Nanobody edits against PTS sugar transporter subunit IIA

The target was PTS sugar transporter subunit IIA from Bacillota.

Target sequence: MFNIKRKNKNEETIYSPAIGKVIPISEVNDAMFADKLLGDGVGIILEDDLLCSPCDGIISMIAVTKHAIGITSTIGAEIIIHVGLDTVNLNGKGFEVLVKENQKVKVGDPILKVDRVFMESKNIDLTTPMIVTNCLSFNVSIVQDKKKITYKDELLTILK

Starting nanobody, numbered sequentially along the chain: QVQLQESGGGLEQAGDSLRLSCAASGLTSSIYPIGWFRQAPGKEREFVAYISLGTGSTYYTNSVKGRFTISRDNAKNTVYLQMNSLKPEDTAVYYCARHSGVAYFGNEAVVDYWGQGTQVTVSS

Folding the sequences together gives this model.
């Protein structure tokens, strides 16, 4: 059950897509994410196999190797959830996409399953960045007073 | 439906400059990096440069830093690669590529659309 806190067209809450632990994006062990080259956000250490939509919106991209999903939020924020680091090299193995491009989604809708046992057997770093790629069009505020997160927890506030 | 078309290749002397263009059509509302790869004769295709369409951030492989500049013109949906101080080792077919919005830009597996390529030849 997610709370709708505001009617403001210029503000949106982005929830955790996963059960796990949040870390600052600067601590992600990949310079592309850590230096915000692709956008601003957080890293998530996954503790469950299921990822859910962090916002209401439309599925705008599914990576050809299935390791990443993009969602365009209702106010136009472009959000990428990138499962693990160097997971492109798996060529889709260990991922089950639960949505289709252009599908409407709501906060909490299942979007991707990750076989974490398979990933662990391959020594894959499952740190999962969630970033807003068009962060220059918004003020992105990080909600970080909580280490342990679930699908109901707020991670970002986006202000146009 | 996304199409990428390179232009601007040619024969140059070492030390000269050349500008490549990548015209993009059919882009969706998603904003992902567009970049350049190159393939020299007998070698694997390698990453050269990219630019994020959302943040405008740029990244370059070490051998071209300080000599090549990637830029974009959003009104024309065109990405440019300005290649200064050309060296014979820059000789290659240059490909424009759209990444599927992920890290590890040096890995072709993240590329979901390629251009046809344009030849750049640098003689000493």

All structures and outcomes here were computed predictions, not measurements.

In round 1, with methionine in place of Ser100 and tryptophan in place of Ala103 in CDR3, the binder's hold was predicted to loosen. The original residues had rested against target Ala63 and Phe33, respectively. The variant could not be placed reliably. Crowding was plausible, but neither edit could be singled out.

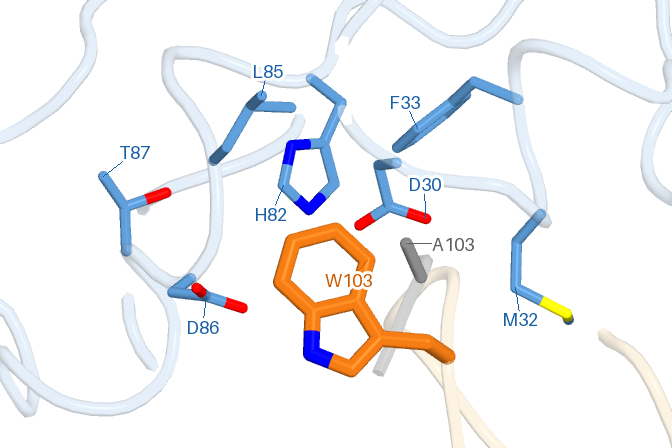
Tryptophan in place of binder Ala103 near target Met32, Phe33 and His82, with the old side chain gray, the new one orange and target residues blue. In every panel, a dashed line is a polar contact in that particular model; the text follows the consensus of the predictions, so the two can differ.

In round 2, the predicted effect of histidine in place of Val110 in CDR3 was a reduction in binding. Valine had lain against target Val88, a nonpolar partner perhaps less suited to a polar ring, though no dependable pose emerged to show this.

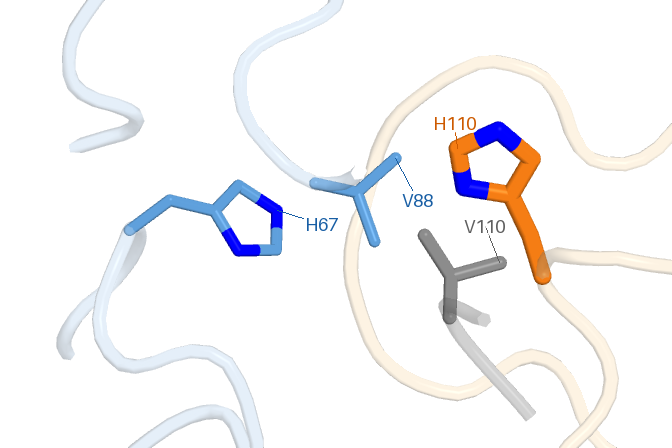
Histidine in place of binder Val110, with target His67 and Val88.

The round 3 variant, with aspartate in place of Ser30 in CDR1, showed greatly reduced predicted binding. Serine had grazed target Glu78. The new pose was uncertain, but repulsion between two carboxylates was a reasonable inference.

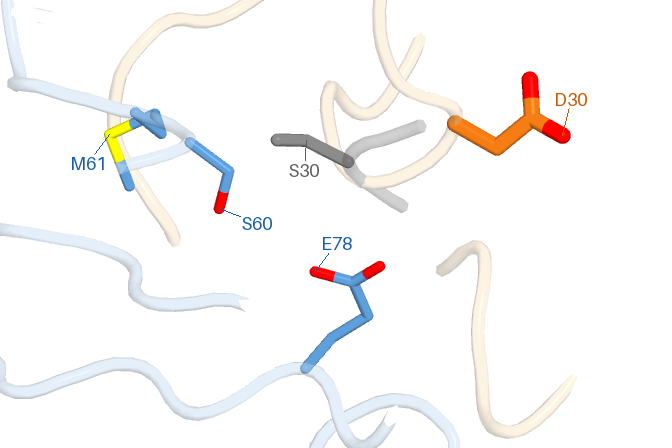
Aspartate in place of binder Ser30, with target Ser60, Met61 and Glu78.

In round 4, valine in place of Ser100 in CDR3 made modelled binding far worse. Serine had fitted against target Ala63, and the variant had no trustworthy placement. Together with round 1, this suggested a need for a small or polar side chain here.

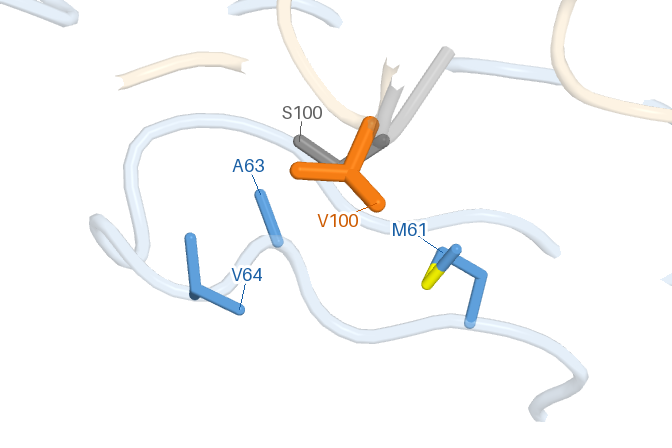
Valine in place of binder Ser100, laid onto the earlier pose, with target Met61, Ala63 and Val64.

In round 5, phenylalanine in place of Tyr32 in CDR1 gave a binder predicted to be about as effective as the current lead, which remained the starting design. Both rings lay against target Met61, so the hydroxyl appeared dispensable.

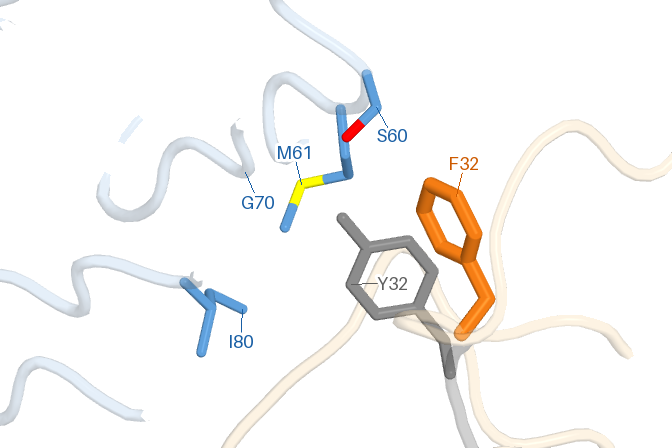
Phenylalanine in place of binder Tyr32, with target Ser60, Met61 and Ile80.

Given valine in place of Gly54 in CDR2 and leucine in place of Tyr104 in CDR3 in round 6, binding was expected to be greatly diminished. Glycine had skimmed target Thr133, Asn134 and Leu136, while tyrosine had leaned on target Asp86. With two edits and no reliable pose, the cause stayed open.

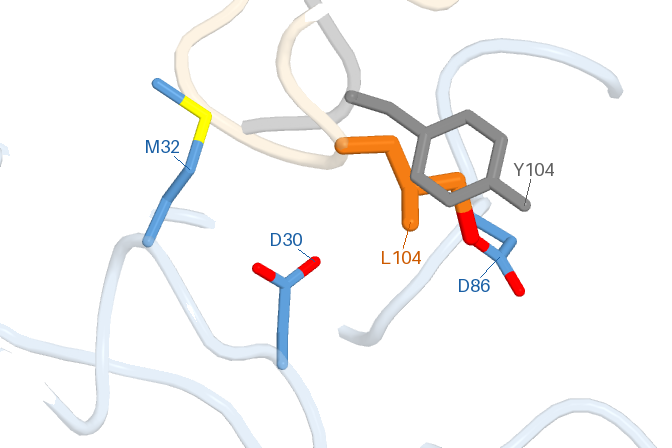
Leucine in place of binder Tyr104, with target Asp30, Met32 and Asp86.

In round 7, with threonine in place of Ser29 in CDR1 and phenylalanine in place of Ala109 in CDR3, the binder's grip was predicted to weaken. Serine had just reached target Glu78, and alanine had brushed target Val64, Thr65 and Val88. These faint contacts did not explain the loss, and the variant's placement was uncertain.

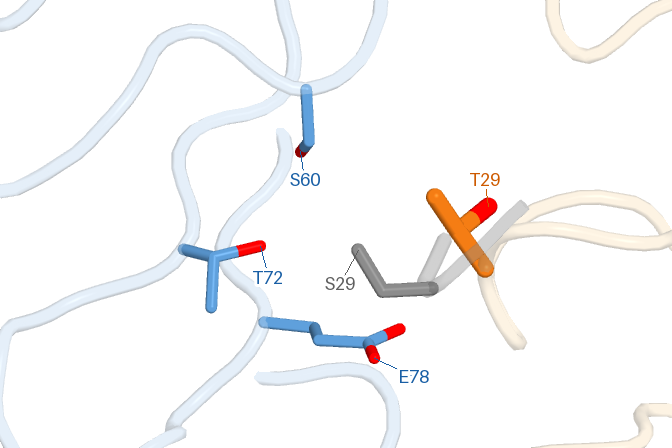
Threonine in place of binder Ser29, with target Ser60, Thr72 and Glu78.

In round 8, the predicted effect of phenylalanine in place of Ser52 in CDR2 and leucine in place of Ala109 in CDR3 was improved binding. Where serine had hardly reached target Leu37, the ring settled against target Met32, Leu37 and Leu38. Leucine kept alanine's light contacts and also brushed target Asn89 and Asn91. Binder Ser30 gained hydrogen bonds to target Glu78 and Thr133. Covering the hydrophobic patch may have helped, though neither edit was tested alone. Both entered the current lead.

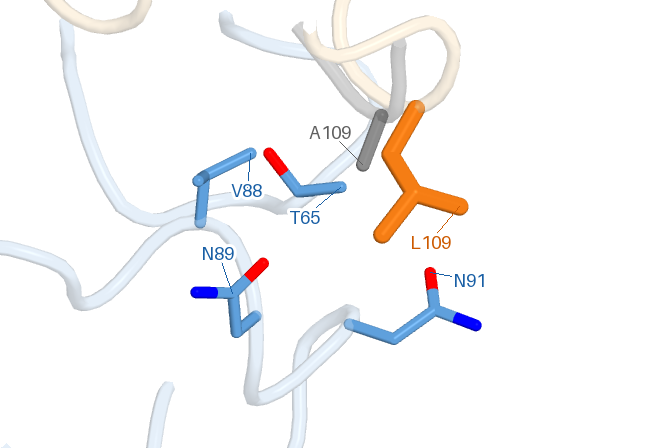
Leucine in place of binder Ala109, with target Thr65, Val88, Asn89 and Asn91.

The round 9 variant, with leucine in place of Ile31 in CDR1 and isoleucine in place of Ser57 in CDR2, showed reduced predicted binding. Leucine stayed against target Met61, Gly70, Glu78 and Ile80 and reached Thr133, but lacked the old backbone hydrogen bond to Glu78. Binder position 57 still met target Leu37 but no longer bonded to its backbone. Neighbouring CDR1 hydrogen bonds were also rearranged, so either edit could have been responsible.

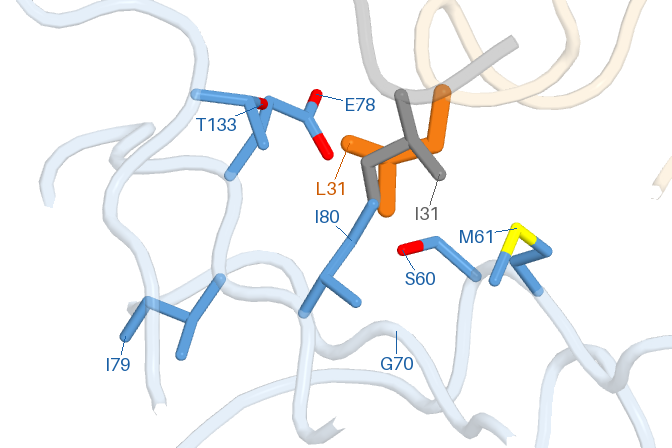
Leucine in place of binder Ile31, with target Met61, Glu78, Ile80 and Thr133.

In round 10, glutamate in place of Tyr104 in CDR3 made modelled binding better. Tyrosine had touched target Asp86 and Val88 and hydrogen-bonded to the Asp86 backbone. Glutamate kept only the Val88 contact, which did not explain the gain, although nearby target His67 and His82 were plausible partners for a carboxylate. The edit was carried forward.

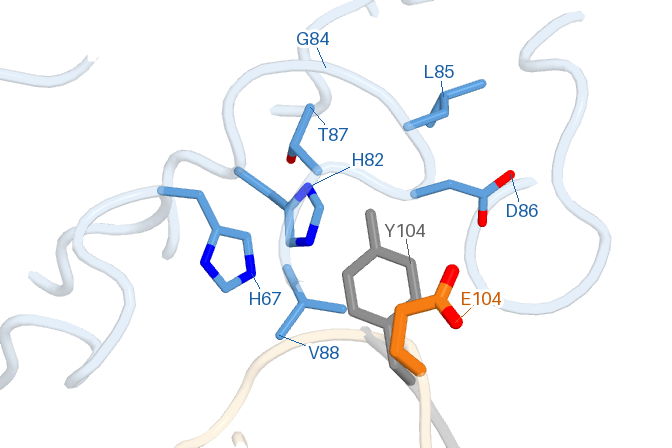
Glutamate in place of binder Tyr104, with target His67, His82, Asp86 and Val88.

In round 11, arginine in place of Ile31 in CDR1 gave a weaker predicted binder than the current lead. Isoleucine had sat against target Met61 and Ile80. Arginine kept Ile80, reached target Gly70 and Thr133, and hydrogen-bonded to Ser60 and, through its backbone, Glu78, but left Met61. That loss, or the cost of burying a charge, may have outweighed the new bonds.

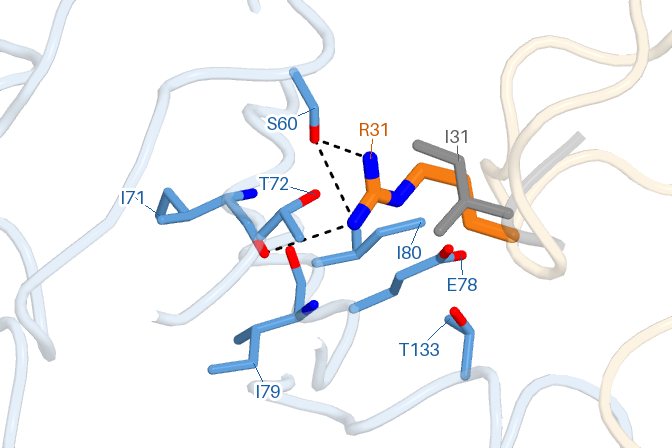
Arginine in place of binder Ile31, with target Ser60, Glu78, Ile80 and Thr133.

Given asparagine in place of Ser29 and lysine in place of Tyr32, both in CDR1, binding in round 12 was expected to diminish. Serine's hydrogen bond to target Glu78 became a glancing contact. Lysine still met target Met61 but lacked tyrosine's bond to the target Ser60 backbone. Losing the aromatic ring may have mattered, though the edits were not separated.

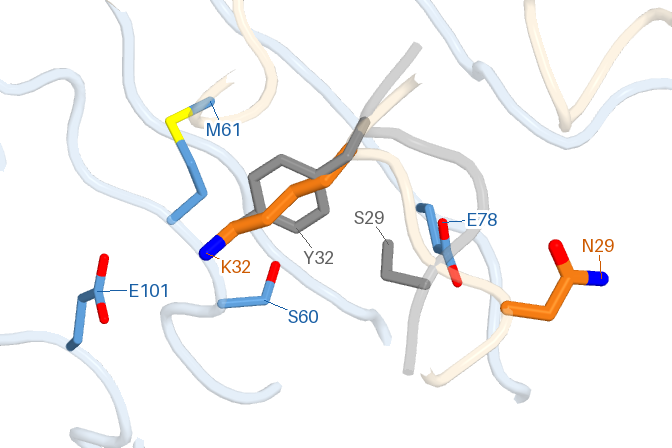
Lysine in place of binder Tyr32 and asparagine in place of Ser29, with target Ser60, Met61, Glu78 and Glu101.

In round 13, with methionine in place of Gly54 in CDR2 and threonine in place of Phe105 in CDR3, the binder's hold was predicted to loosen sharply. Methionine pressed against target Asn134, which glycine had only skimmed. Threonine scarcely reached target Met32, the ring's former partner, and binder Ser57 lost its contact with target Leu37. Uncovering that hydrophobic patch was a possible cause, but neither edit was isolated.

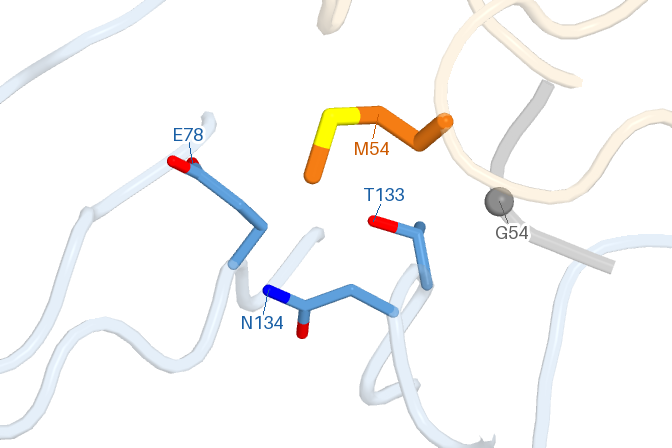
Methionine in place of binder Gly54, with target Glu78, Thr133 and Asn134.

In round 14, the computed effect of phenylalanine in place of Gly101 in CDR3 was a reduction in binding. Faint contacts with target Leu38 and Ile80 gave way to faint ones with Met61 and His67. Binder Tyr32 lost its contacts with target Ser60 and Met61, and binder Asn107 its hydrogen bond to target Asn89. The added bulk seemed to disturb the surrounding fit.

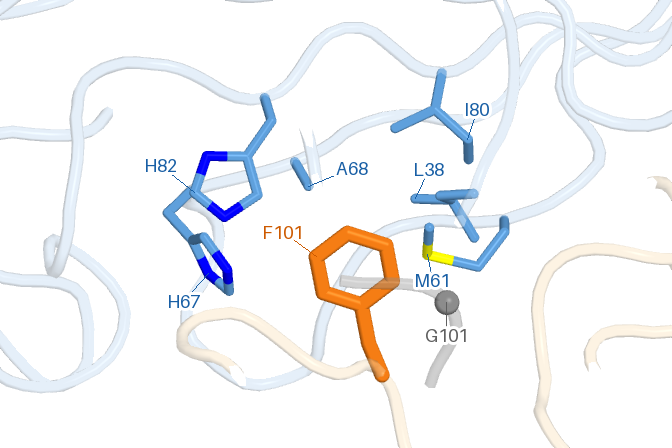
Phenylalanine in place of binder Gly101, with target Leu38, Met61, His67 and Ile80.

The round 15 variant, with valine in place of both Thr55 in CDR2 and Gly101 in CDR3, showed reduced predicted binding. Binder position 55 lost its hydroxyl and its bond to the target Leu37 backbone, and merely grazed Thr133 and Cys135. Binder Val101 reached target Met61, while binder Ile31 came away from target Ile80. Either the missing bond or crowding could have accounted for the result.

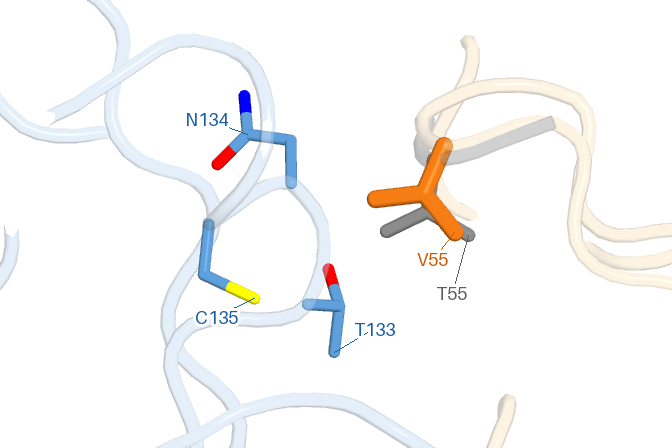
Valine in place of binder Thr55, with the old binder laid onto the new pose, near target Thr133, Asn134 and Cys135.

In round 16, phenylalanine in place of Ser57 in CDR2 made modelled binding better. Serine had contacted target Leu37, whereas the ring spanned both Leu37 and Met32. Binder Thr55 also settled against target Leu37. Fuller burial of this nonpolar surface probably explained the gain, and the edit joined the current lead.

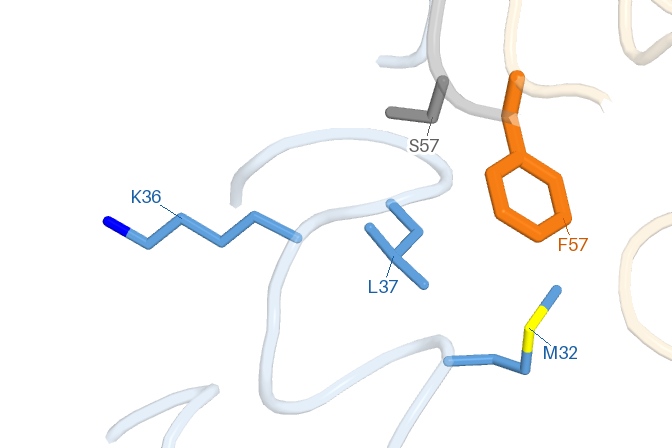
Phenylalanine in place of binder Ser57, with target Met32, Lys36 and Leu37.

In round 17, histidine in place of Gly54 in CDR2 gave a binder predicted to be about as effective as the current lead. Glycine had lightly touched target Thr133 and Asn134, while histidine bonded to Thr133 and lay against Glu78. Among other shifts, binder Thr55 lost its bond to the target Leu37 backbone. Gains and losses apparently cancelled, and the edit was not kept.

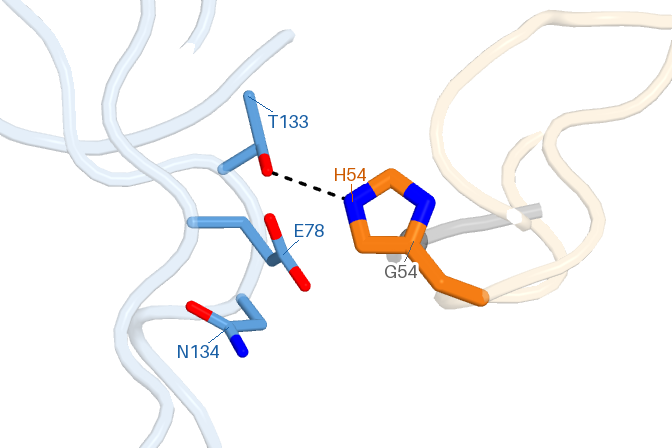
Histidine in place of binder Gly54, with the old binder laid onto the new pose, near target Glu78, Thr133 and Asn134.

Given tryptophan in place of Tyr32 in CDR1 in round 18, binding was expected to be essentially unaltered. Tryptophan kept the contact with target Met61 without tyrosine's hydrogen bonds to target Glu101 and the Ser60 backbone. As in round 5, an aromatic ring seemed sufficient. Tyrosine stayed.

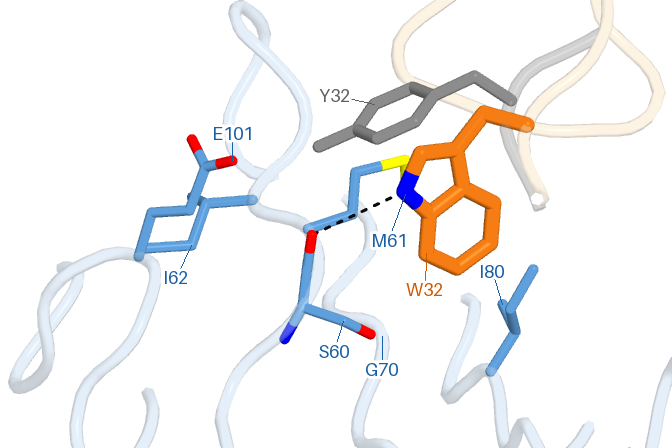
Tryptophan in place of binder Tyr32, with target Ser60, Met61 and Glu101.

The best design overall came from round 16 and was predicted to bind far better than the start. It carried phenylalanine in place of both Ser52 and Ser57, glutamate in place of Tyr104 and leucine in place of Ala109, and its interface was modelled with confidence.

Final sequence: QVQLQESGGGLEQAGDSLRLSCAASGLTSSIYPIGWFRQAPGKEREFVAYIFLGTGFTYYTNSVKGRFTISRDNAKNTVYLQMNSLKPEDTAVYYCARHSGVAEFGNELVVDYWGQGTQVTVSS

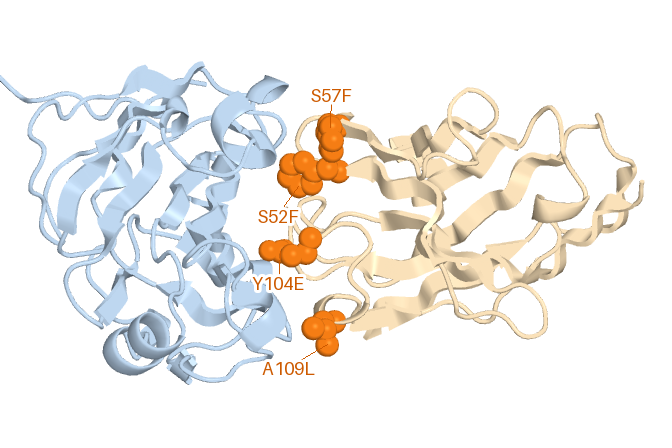
The whole final complex, with the target pale blue, the binder pale orange and side chains that differ from the start as orange spheres.

The predictions favored hydrophobic cover for target Met32, Phe33, Leu37 and Leu38. Binder Phe52, Phe57 and Phe105 supplied rings, Val102 and Ala103 added smaller nonpolar contacts, and Thr55 bonded to the target Leu37 backbone. Around target Met61 and Ile80, they favored isoleucine at binder position 31 and an aromatic ring at 32, where tyrosine, phenylalanine and tryptophan all served.

In CDR3, they favored glutamate at 104, which bonded to target His67 and His82 in the final model, and a small polar serine at 100, bonded to the target Val64 backbone. Binder Asn107 supplied a hydrogen bond to target Asn89, and nonpolar Val110 lay against target Val88.

Single edits argued against bulky or branched hydrophobic residues at binder position 100, a large ring at 101, aspartate at 30 near target Glu78, arginine at 31 and histidine at 110, though only valine was tested alone at 100. Paired edits suggested, less firmly, keeping binder Ala103 small and preserving the Thr55 hydroxyl and the Phe105 ring.